Engineer: The target is the YokE-like PH domain-containing protein from Clostridium; the sequence may be one domain of it.
Target: MSKFYNEAIKKLDYDERPLCYLKCSLLTFVCRRGYRPGILIATNKRVFFYELNLGFWHTESFLYEDISSIEEREGILRKSIVMNVNGEEVKICNIISGDVQRFMAIAKDNIKVGRV
Starting nanobody: QVQLVETGGGLVQTGGSLRLSCKASGRTESLLSMGWFRQAPGKERDFVAKIYTFVDYTTYADSVKGRFTISRDNASNMVYLLMNNLKPEDTAVYYCAALSFNSDGGFYASSIDYWGQGTQVTVSS

A model of the two together, with the target as the first chain:
Amino acid sequence: MSKFYNEAIKKLDYDERPLCYLKCSLLTFVCRRGYRPGILIATNKRVFFYELNLGFWHTESFLYEDISSIEEREGILRKSIVMNVNGEEVKICNIISGDVQRFMAIAKDNIKVGRV
Amino acid sequence: QVQLVETGGGLVQTGGSLRLSCKASGRTESLLSMGWFRQAPGKERDFVAKIYTFVDYTTYADSVKGRFTISRDNASNMVYLLMNNLKPEDTAVYYCAALSFNSDGGFYASSIDYWGQGTQVTVSS
């Protein structure tokens, strides 16, 4: 597994388990920075993003209770994922590696459980 | 496409232990998770435990936490439910269940893709 994935795992909580990941780019409502490449991890608690940045690292946390929807979008040659988090759209694109089908299934499973 | 077969049910006294087994066969690579539900007489099918097929992460109903343990053996496509400190209220038909990666739902009775035939567990006082 990549060096960056291992660094991302170290940022998880003590009792947090990574379930699957995507190497991708993230676009959030913080639009000034554009698409941000990184590692997106579905855990038992949240969807966690570890941004690949020169000299520094940034993380974002999307709790399953804050995610109201997640859906796959078909592009011409590439798939993307759109999450709705607290009324804001978060787009996951440029998916280089990882299992999209597994990621979607895990996220959907945890979103429904987290809403009770 | 996937067949599930449970074994290990039976009669046991309160405080006893029992281990259920579920053998999965067919296109098991399509499965996201496997686990167990139970149905007591006159009741709906209730969640007991689940385990993901690709990572060793487990979830339990509150009523069985600390007493039941789900595990899997990838080499044999087996999932086990070790039930300790059994109580009369654990009496039920136990069903092995599997959820596909393609399912639109989570690990709920209404969205389970594959069911076993069930095995009876009876806990006597």
């Amino acid at each position: 597994m990549s060096k960056f994935y291992n660094e991302a795992i170290k940022k998880l909580d003590y009792d947090e388990r990574p379930l699957c990941y995507l190497k991708c780019s993230l676009l959030t409502f913080v639009c000034r920075r554009g698409y941000r490449p990184g590692i997106l991890i579905a855990t038992n608690k949240r969807v966690f993003f570890y941004e690949l940045n020169l000299g520094f690292w940034h993380t974002e946390s999307f709790l399953y209770e804050d995610i109201s929807s997640i859906e796959e979008r078909e592009g011409i040659l590439r798939k993307s994922i759109v999450m709705n988090v607290n009324g804001e759209e978060v787009k996951i694109c440029n998916i280089i590696s990882g299992d999209v089908q597994r990621f979607m299934a895990i996220a959907k499973d945890n979103i429904k459980v987290g809403r009770v | 496409q996937v067949q599930l077969v449970e074994t290990g049910g039976g009669l046991v006294q309160t405080g006893g232990s029992l281990r259920l087994s579920c053998k999965a066969s067919g296109r098991t690579e399509s499965l996201l998770s496997m686990g167990w539900f139970r149905q007591a007489p006159g009741k709906e099918r209730d969640f007991v435990a689940k385990i993901y097929t690709f990572v060793d992460y487990t979830t339990y109903a509150d009523s069985v936490k600390g007493r039941f343990t789900i595990s899997r053996d990838n080499a044999s496509n087996m999932v086990y439910l070790l039930m300790n400190n059994l109580k009369p209220e654990d009496t039920a038909v136990y069903y092995c269940a599997a959820l596909s990666f393609n399912s639109d739902g989570g690990f709920y009775a209404s969205s389970i893709d594959y069911w076993g035939q069930g095995t009876q567990v009876t806990v006597s006082s």
Every structure and every binding effect we discuss here is computed; none of it has been measured in a laboratory.

Engineer: The starting nanobody is our first reference. Counting straight along each chain, not by an antibody scheme, what happens to binding if we go with K50G in CDR2?

Analyst: Binding is predicted to get weaker, so the reference stays as it is. Lys50 forms a salt bridge with the target's Asp109. Glycine has no side chain to carry a charge, and the model doesn't settle how Gly50 would sit against the target. Losing the attraction between opposite charges is the likely reason, and with only one mutation in this step, the drop belongs to K50G.

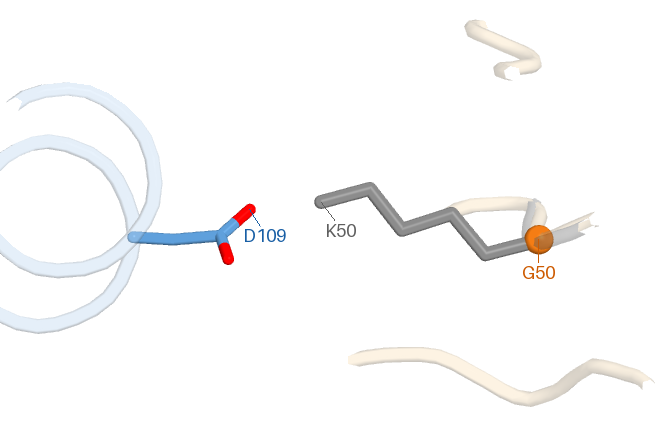
K50G laid onto the earlier design's pose, with the old side chain gray, the new residue orange and the target's Asp109 blue. In every panel, a dashed line is a polar contact in that particular model; the description keeps to bonds found in a majority of the models.

Engineer: The next step is in CDR3. Is the N102S, D104G, S111N variant a stronger binder?

Analyst: No, it is expected to bind about as well, and the reference doesn't change. Residue 102 only grazes the target's Gln101, as asparagine or as serine. Residue 111 has no lasting contact either way. The visible change is at 104, where the backbone of Asp104 hydrogen-bonds to the target's Lys112 and Gly104 keeps no steady contact. That bond may count for little here, though a small gain from another of the mutations could be hiding its loss.

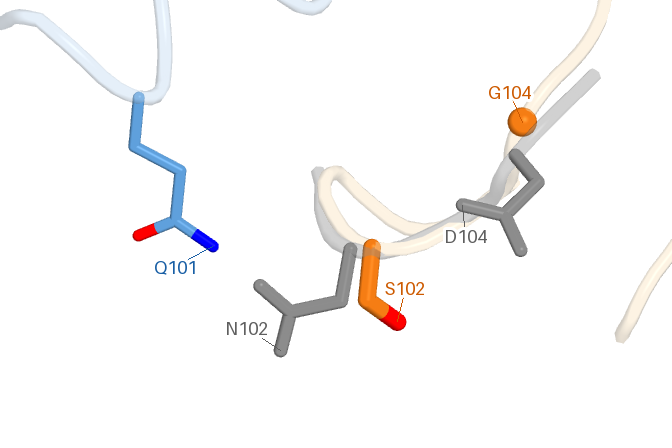
N102S and D104G in close-up, with the target's Gln101.

Engineer: Back to CDR2. Does the binder bind the target better with Y52R and F54L together?

Analyst: No, worse, by prediction, and neither mutation is kept. Tyr52 packs against the target's Leu19 and hydrogen-bonds to Asp109 and Asn110, while Phe54 packs on Arg102 and Ile106. With Arg52 and Leu54, none of those contacts is confidently placed. Both mutations remove an aromatic ring, which may be the common problem, but the step can't say which one costs more.

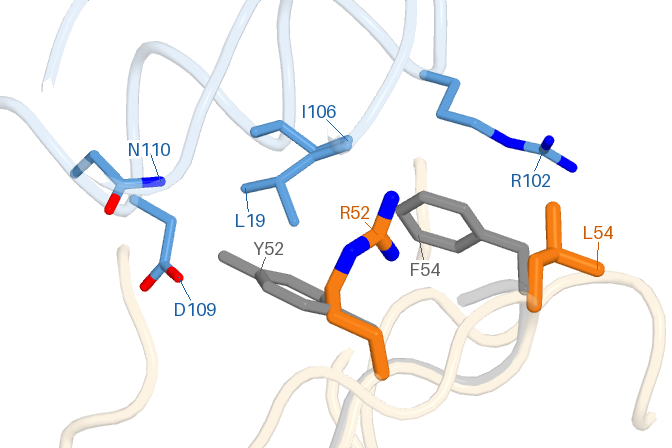
Y52R and F54L laid onto the earlier design's pose, with the target's Leu19, Arg102, Ile106, Asp109 and Asn110.

Engineer: I'm deciding whether to order the L32R, F54Y variant, which changes CDR1 and CDR2. Does it bind the target better or worse than the reference?

Analyst: Worse; binding is predicted to drop, and the reference holds. Leu32 packs on the target's Ala105, and Phe54 on Arg102 and Ile106. Neither replacement has a reliable position in the model. L32R puts a charged side chain where a greasy one met a small, nonpolar alanine, a plausible mismatch. F54Y adds only a hydroxyl, but its share of the loss can't be separated out.

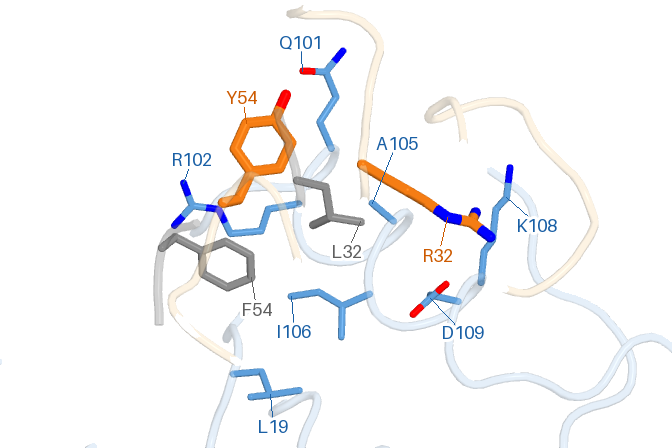
L32R and F54Y in close-up, with the target's Leu19, Gln101, Arg102, Ala105, Ile106, Lys108 and Asp109.

Engineer: What happens to binding if we go with Y57V in CDR2 plus G105Q and Y108W in CDR3?

Analyst: Binding is expected to weaken, so all three are dropped. Tyr57 packs on the target's Arg17, Leu19 and Asn44. Tyr108 packs on Lys112, and its side chain hydrogen-bonds to the backbone of Lys112 and Val113. Gly105 just brushes Lys112. The model can't place any of the three new residues with confidence. Valine is much smaller than tyrosine and has no ring, so lost packing at 57 is a reasonable suspect, but no more than that with three mutations at once.

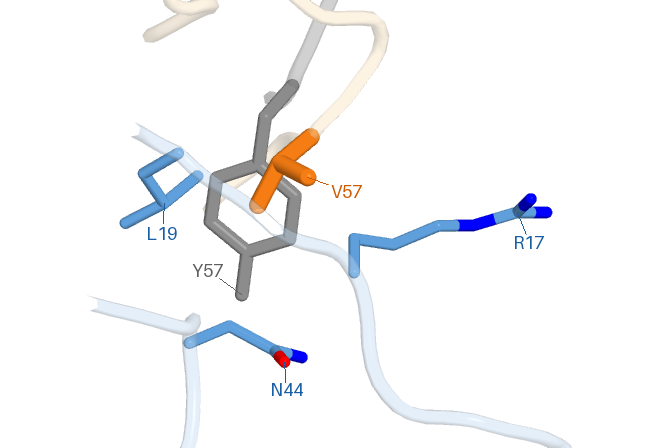
Y57V in close-up, with the target's Arg17, Leu19 and Asn44.

Engineer: Now position 108 by itself. Is the Y108I variant a stronger binder?

Analyst: Yes, stronger, according to the predictions, and Ile108 goes into the reference. Tyr108 gives up its packing on the target's Lys112 and its hydrogen bonds to the backbone of Lys112 and Val113. In exchange, Ile108 packs on Val113 and Val116. A greasy side chain against two valines is a good chemical match, and that probably outweighs the lost polar contacts.

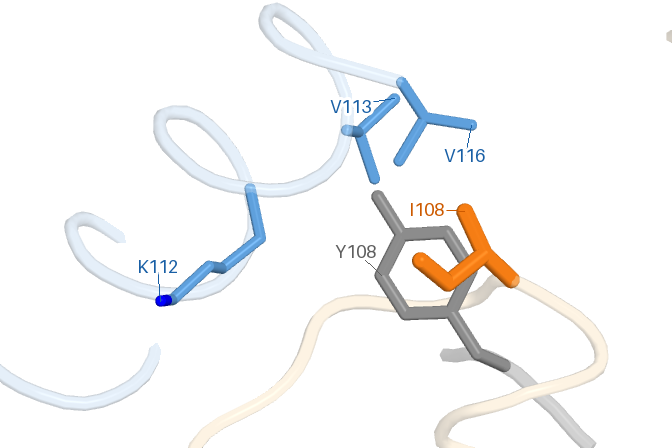
Y108I in close-up, with the target's Lys112, Val113 and Val116.

Engineer: With Ile108 in place, does the binder bind the target better with K50V and Y52N?

Analyst: No, much worse, by prediction; both are left out. Lys50 still has its salt bridge with the target's Asp109, and Tyr52 still packs on Leu19 and hydrogen-bonds to Asp109 and Asn110. Neither Val50 nor Asn52 gets a dependable placement. Valine can't replace the lysine's charge and asparagine has no ring, so both mutations could plausibly hurt. Their shares can't be told apart.

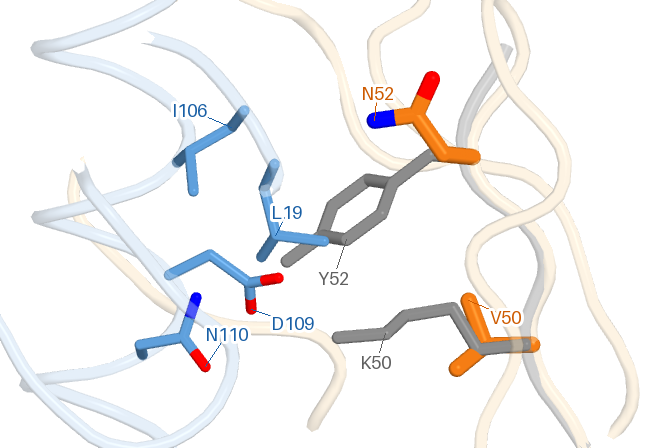
K50V and Y52N laid onto the earlier design's pose, with the target's Leu19, Ile106, Asp109 and Asn110.

Engineer: I'm deciding whether to order the Y52F, D104E variant. Is it better or worse than the reference?

Analyst: Worse, and by a large margin in the predictions, so the reference stands. Phe52 keeps the aromatic ring but lacks the hydroxyl, so its side chain can't make Tyr52's hydrogen bonds to the target's Asp109 and Asn110. That may be part of the loss. Asp104 only skims Lys108 and Lys112 in this reference, and glutamate keeps its negative charge, so the contacts don't show what D104E contributes. Neither new residue has a clear pose.

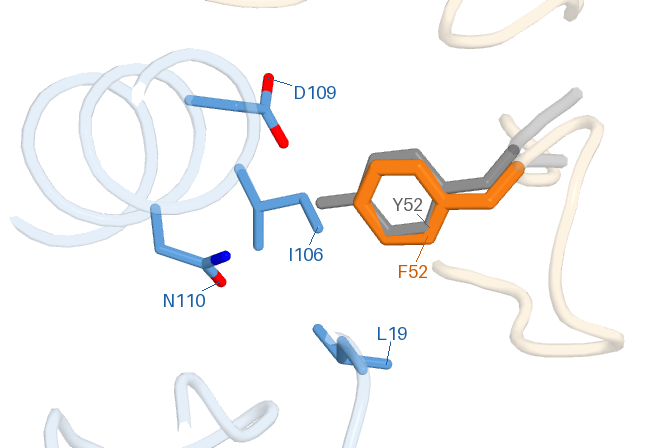
Y52F in close-up, with the target's Leu19, Ile106, Asp109 and Asn110.

Engineer: What happens to binding if we go with Y57L and G105S?

Analyst: It is predicted to fall sharply, and neither mutation is carried forward. Tyr57 packs on the target's Arg17, Leu19 and Asn44 and, in this reference, also hydrogen-bonds to Asn44. Leucine is greasy but has no ring and can't form that bond, which may explain some of the fall. Gly105 lies lightly against Asp109 and Lys112, and the model leaves Ser105 unresolved, so its part is unknown.

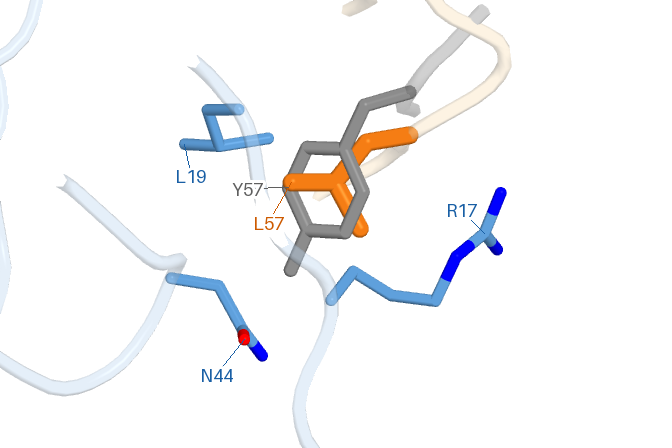
Y57L in close-up, with the target's Arg17, Leu19 and Asn44.

Engineer: Two CDR3 mutations next. Is the F101D, G106Y variant a stronger binder?

Analyst: No, it's predicted to be a far weaker binder, and the reference is unchanged. Phe101 packs on the target's Arg102 and Ala105. Aspartate has the opposite charge to Arg102, yet that doesn't rescue the design; the loss of a large aromatic surface may matter more. Gly106 sits close to Asp109, Lys112 and Val113 with only slight contact, so a bulky tyrosine there could also be at fault. The step doesn't separate them.

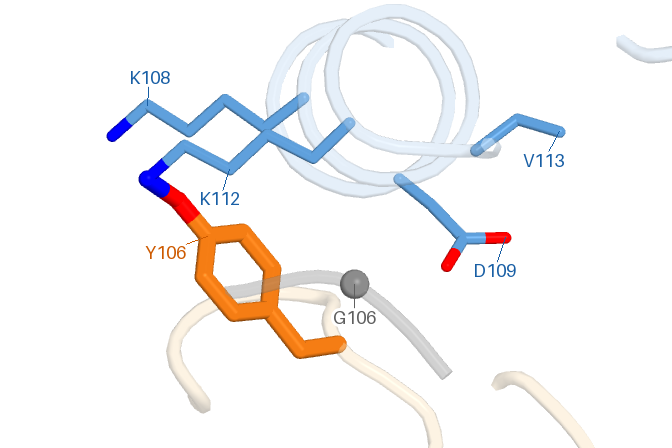
G106Y in close-up, with the target's Lys108, Asp109, Lys112 and Val113.

Engineer: Does the binder bind the target better with Y52W alone?

Analyst: No, much worse, by prediction, so Tyr52 stays. The packing on the target's Leu19 and the hydrogen bonds to Asp109 and Asn110 are no longer confidently modelled. Tryptophan is aromatic too, so a ring isn't enough by itself. Its larger size may not suit the present surroundings, though the contacts don't prove that.

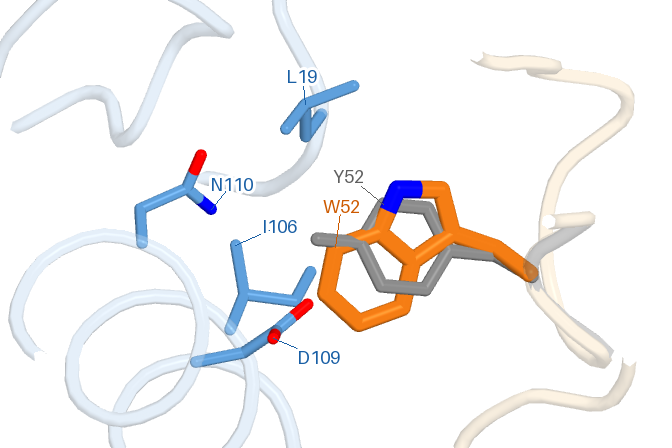
Y52W laid onto the earlier design's pose, with the target's Leu19, Ile106, Asp109 and Asn110.

Engineer: I'm deciding whether to order the I108A variant. Does it bind the target better or worse than the reference?

Analyst: Worse; the predicted drop is large, and Ile108 is retained. Ile108 packs on the target's Val113 and Val116. Alanine is also nonpolar but much smaller, and the model finds no firm position for it. Too little greasy surface is the likely cause, and as a single mutation, I108A accounts for the whole loss.

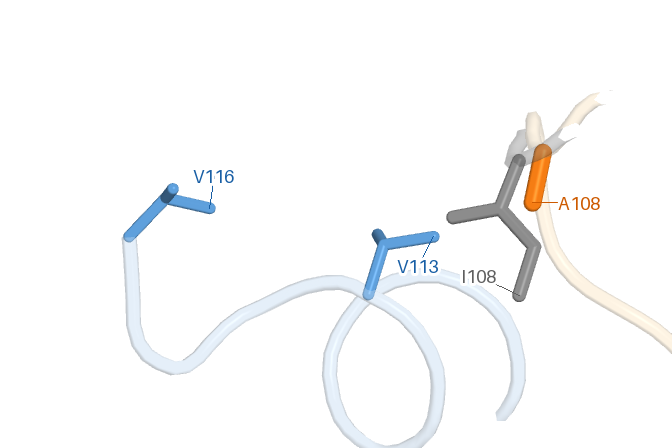
I108A in close-up, with the target's Val113 and Val116.

Engineer: What happens to binding if we go with Y57F and F101Y, which move a hydroxyl off one ring and onto another?

Analyst: It is predicted to improve, and both mutations join Ile108 in the reference. Phe57 keeps the packing on the target's Arg17, Leu19 and Asn44 but loses the hydrogen bond to Asn44. Tyr101 still packs on Arg102 and Ala105, adds packing on Gln101, and gains a hydrogen bond to Arg102. The new contacts at 101 are the likelier source of the gain, but the pair was only tried together.

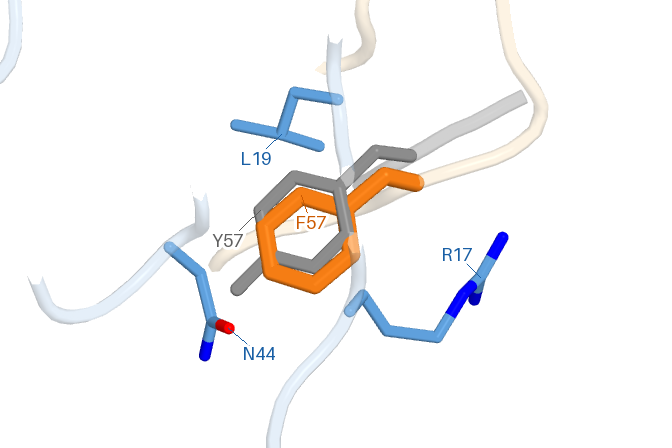
Y57F in close-up, with the target's Arg17, Leu19 and Asn44.

Engineer: Is the G105R variant a stronger binder?

Analyst: No, it's a weaker binder in the predictions, so Gly105 remains. Either residue touches the target's Asp109 and Lys112 only lightly, so the contact picture hardly moves. One possible reason is repulsion, since arginine brings a positive charge close to the positive Lys112.

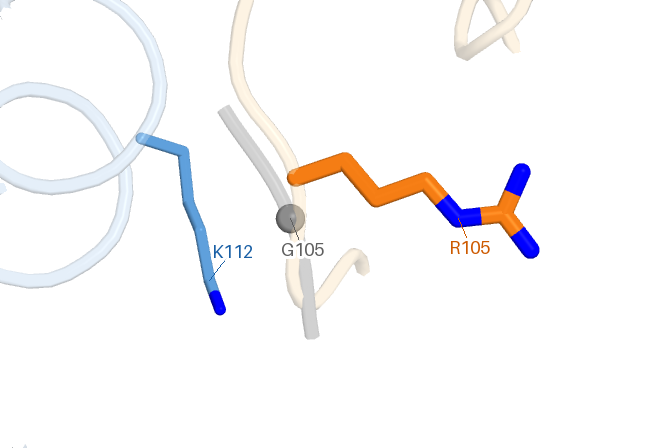
G105R in close-up, with the target's Lys112.

Engineer: Does the binder bind the target better with L32F, F54W and F57A?

Analyst: No, far worse, as computed, and all three are rejected. Leu32 packs on the target's Ala105, Phe54 on Arg102 and Ile106, and Phe57 on Arg17, Leu19 and Asn44. None of the replacements has a trustworthy pose. F57A removes a whole ring, so it's a natural suspect, but the two larger side chains at 32 and 54 may be just as harmful.

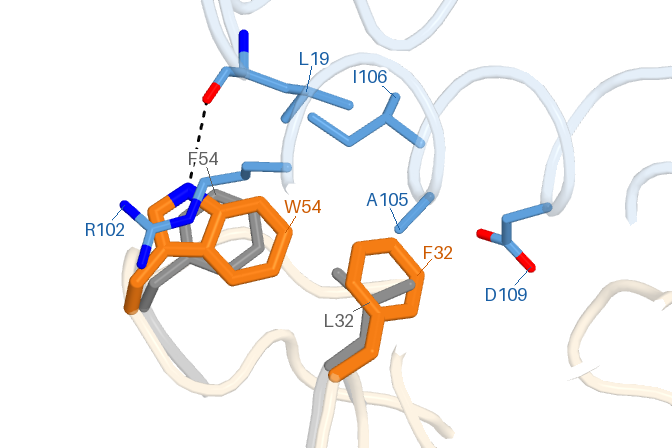
L32F and F54W in close-up, with the target's Leu19, Arg102, Ala105, Ile106 and Asp109.

Engineer: I'm deciding whether to order the L32A, F57Y, S100A variant. F57Y restores the starting residue. Is it better or worse than the reference?

Analyst: Better; binding is predicted to improve, and all three are carried forward. Tyr57 packs on the target's Arg17, Leu19 and Asn44 just as Phe57 does. Ala32 makes only slight contact with Ala105, and residue 100 has no steady contact before or after. Elsewhere, Tyr52 shifts its packing from Leu19 to Ile106, and the backbone of Ser103 gains a hydrogen bond to Lys108. Tyr101 loses its hydrogen bond to Arg102, and Asp104 its salt bridge with Lys108. With contacts both won and lost, they don't explain the gain.

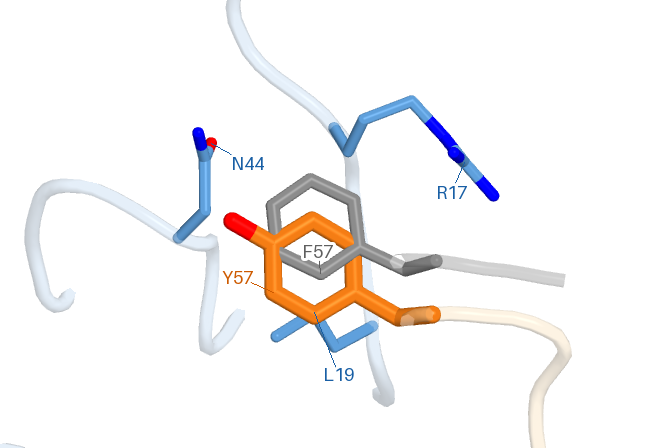
F57Y in close-up, with the target's Arg17, Leu19 and Asn44.

Engineer: What happens to binding if we go with Y101D?

Analyst: It is predicted to get much weaker, and Tyr101 stays. Tyr101 packs on the target's Gln101, Arg102 and Ala105, while Asp101 does little more than touch Gln101 and Ala105. Asp104 regains a salt bridge with Lys108, but that doesn't make up the difference. The lost aromatic packing is the probable cause, and here the mutation stands alone.

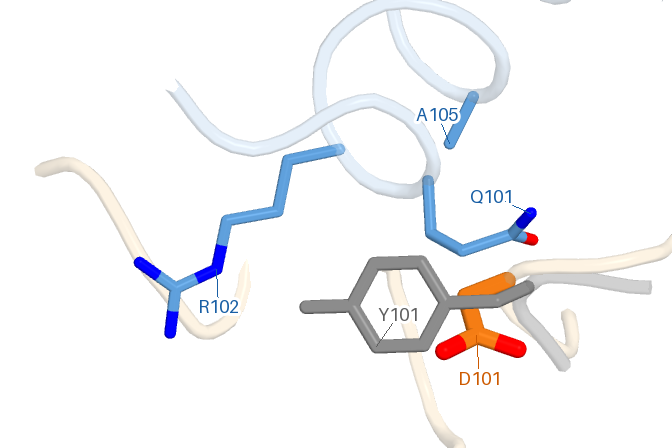
Y101D in close-up, with the target's Gln101, Arg102 and Ala105.

Engineer: Is the Y52W, I108S variant a stronger binder?

Analyst: Yes, stronger, by prediction, and both mutations enter the reference. Tyr52 packs on the target's Ile106 and hydrogen-bonds to Asp109; Trp52 packs on Ala105, Ile106 and Asp109. Ile108 no longer has a steady contact in this reference, so serine gives up little there, and it lightly meets Val113 and Arg115. Phe47 and Thr59 now pack on Arg115, and the backbone of Asp104 hydrogen-bonds to Lys112. Y52W alone did badly earlier, but the surroundings have changed since. The smaller Ala32 may leave more room for tryptophan, though that is untested.

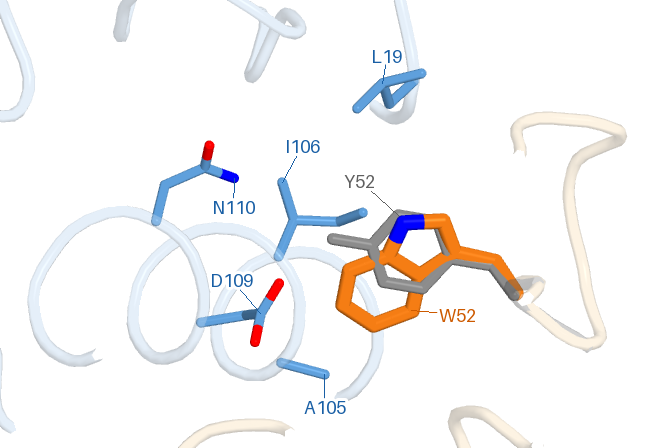
Y52W in close-up, with the target's Leu19, Ala105, Ile106, Asp109 and Asn110.

Engineer: That completes the series. Which design is the overall best?

Analyst: The one from this step. It carries L32A, Y52W, S100A, F101Y and Y108S relative to the start, and is predicted to bind far better than the starting nanobody.
Final design: QVQLVETGGGLVQTGGSLRLSCKASGRTESLASMGWFRQAPGKERDFVAKIWTFVDYTTYADSVKGRFTISRDNASNMVYLLMNNLKPEDTAVYYCAALAYNSDGGFSASSIDYWGQGTQVTVSS

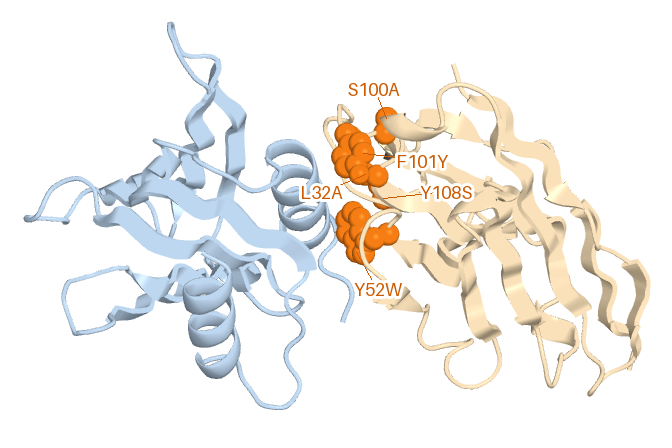
The whole final complex, with the target pale blue, the binder pale orange and the side chains that differ from the start shown as orange spheres.

Engineer: So what does this target want from a binder?

Analyst: The predictions favor a positive charge at 50 to pair with the target's Asp109; removing it alone weakens binding. They favor aromatic rings at three more CDR2 positions. At 57, tyrosine and phenylalanine both appear in improved designs, while valine, leucine and alanine appear only in weaker ones, always alongside other mutations. At 54, phenylalanine outlasts leucine, tyrosine and tryptophan, again never tested singly. At 52, the choice depends on context: tryptophan fails alone in one reference and succeeds with I108S in a later one.

In CDR3, position 101 favors tyrosine, packed on Gln101 and Arg102, and aspartate there is clearly unfavorable. Position 108 also depends on its surroundings: isoleucine helps while it can pack on the valines, alanine is too small at that stage, and serine is tolerated once that packing has gone. Glycine looks best kept at 105, where arginine alone weakens binding. The backbones of Asp56, Ser103, Asp104 and Phe107 add hydrogen bonds in the final model.

At 32, alanine is in an improved design, whereas arginine and phenylalanine are in weaker ones, so a small, uncharged side chain seems the safer choice. The main things to avoid are losing the charge at 50, losing the rings at 57 and 101, and assuming a mutation that failed once will fail in every later version.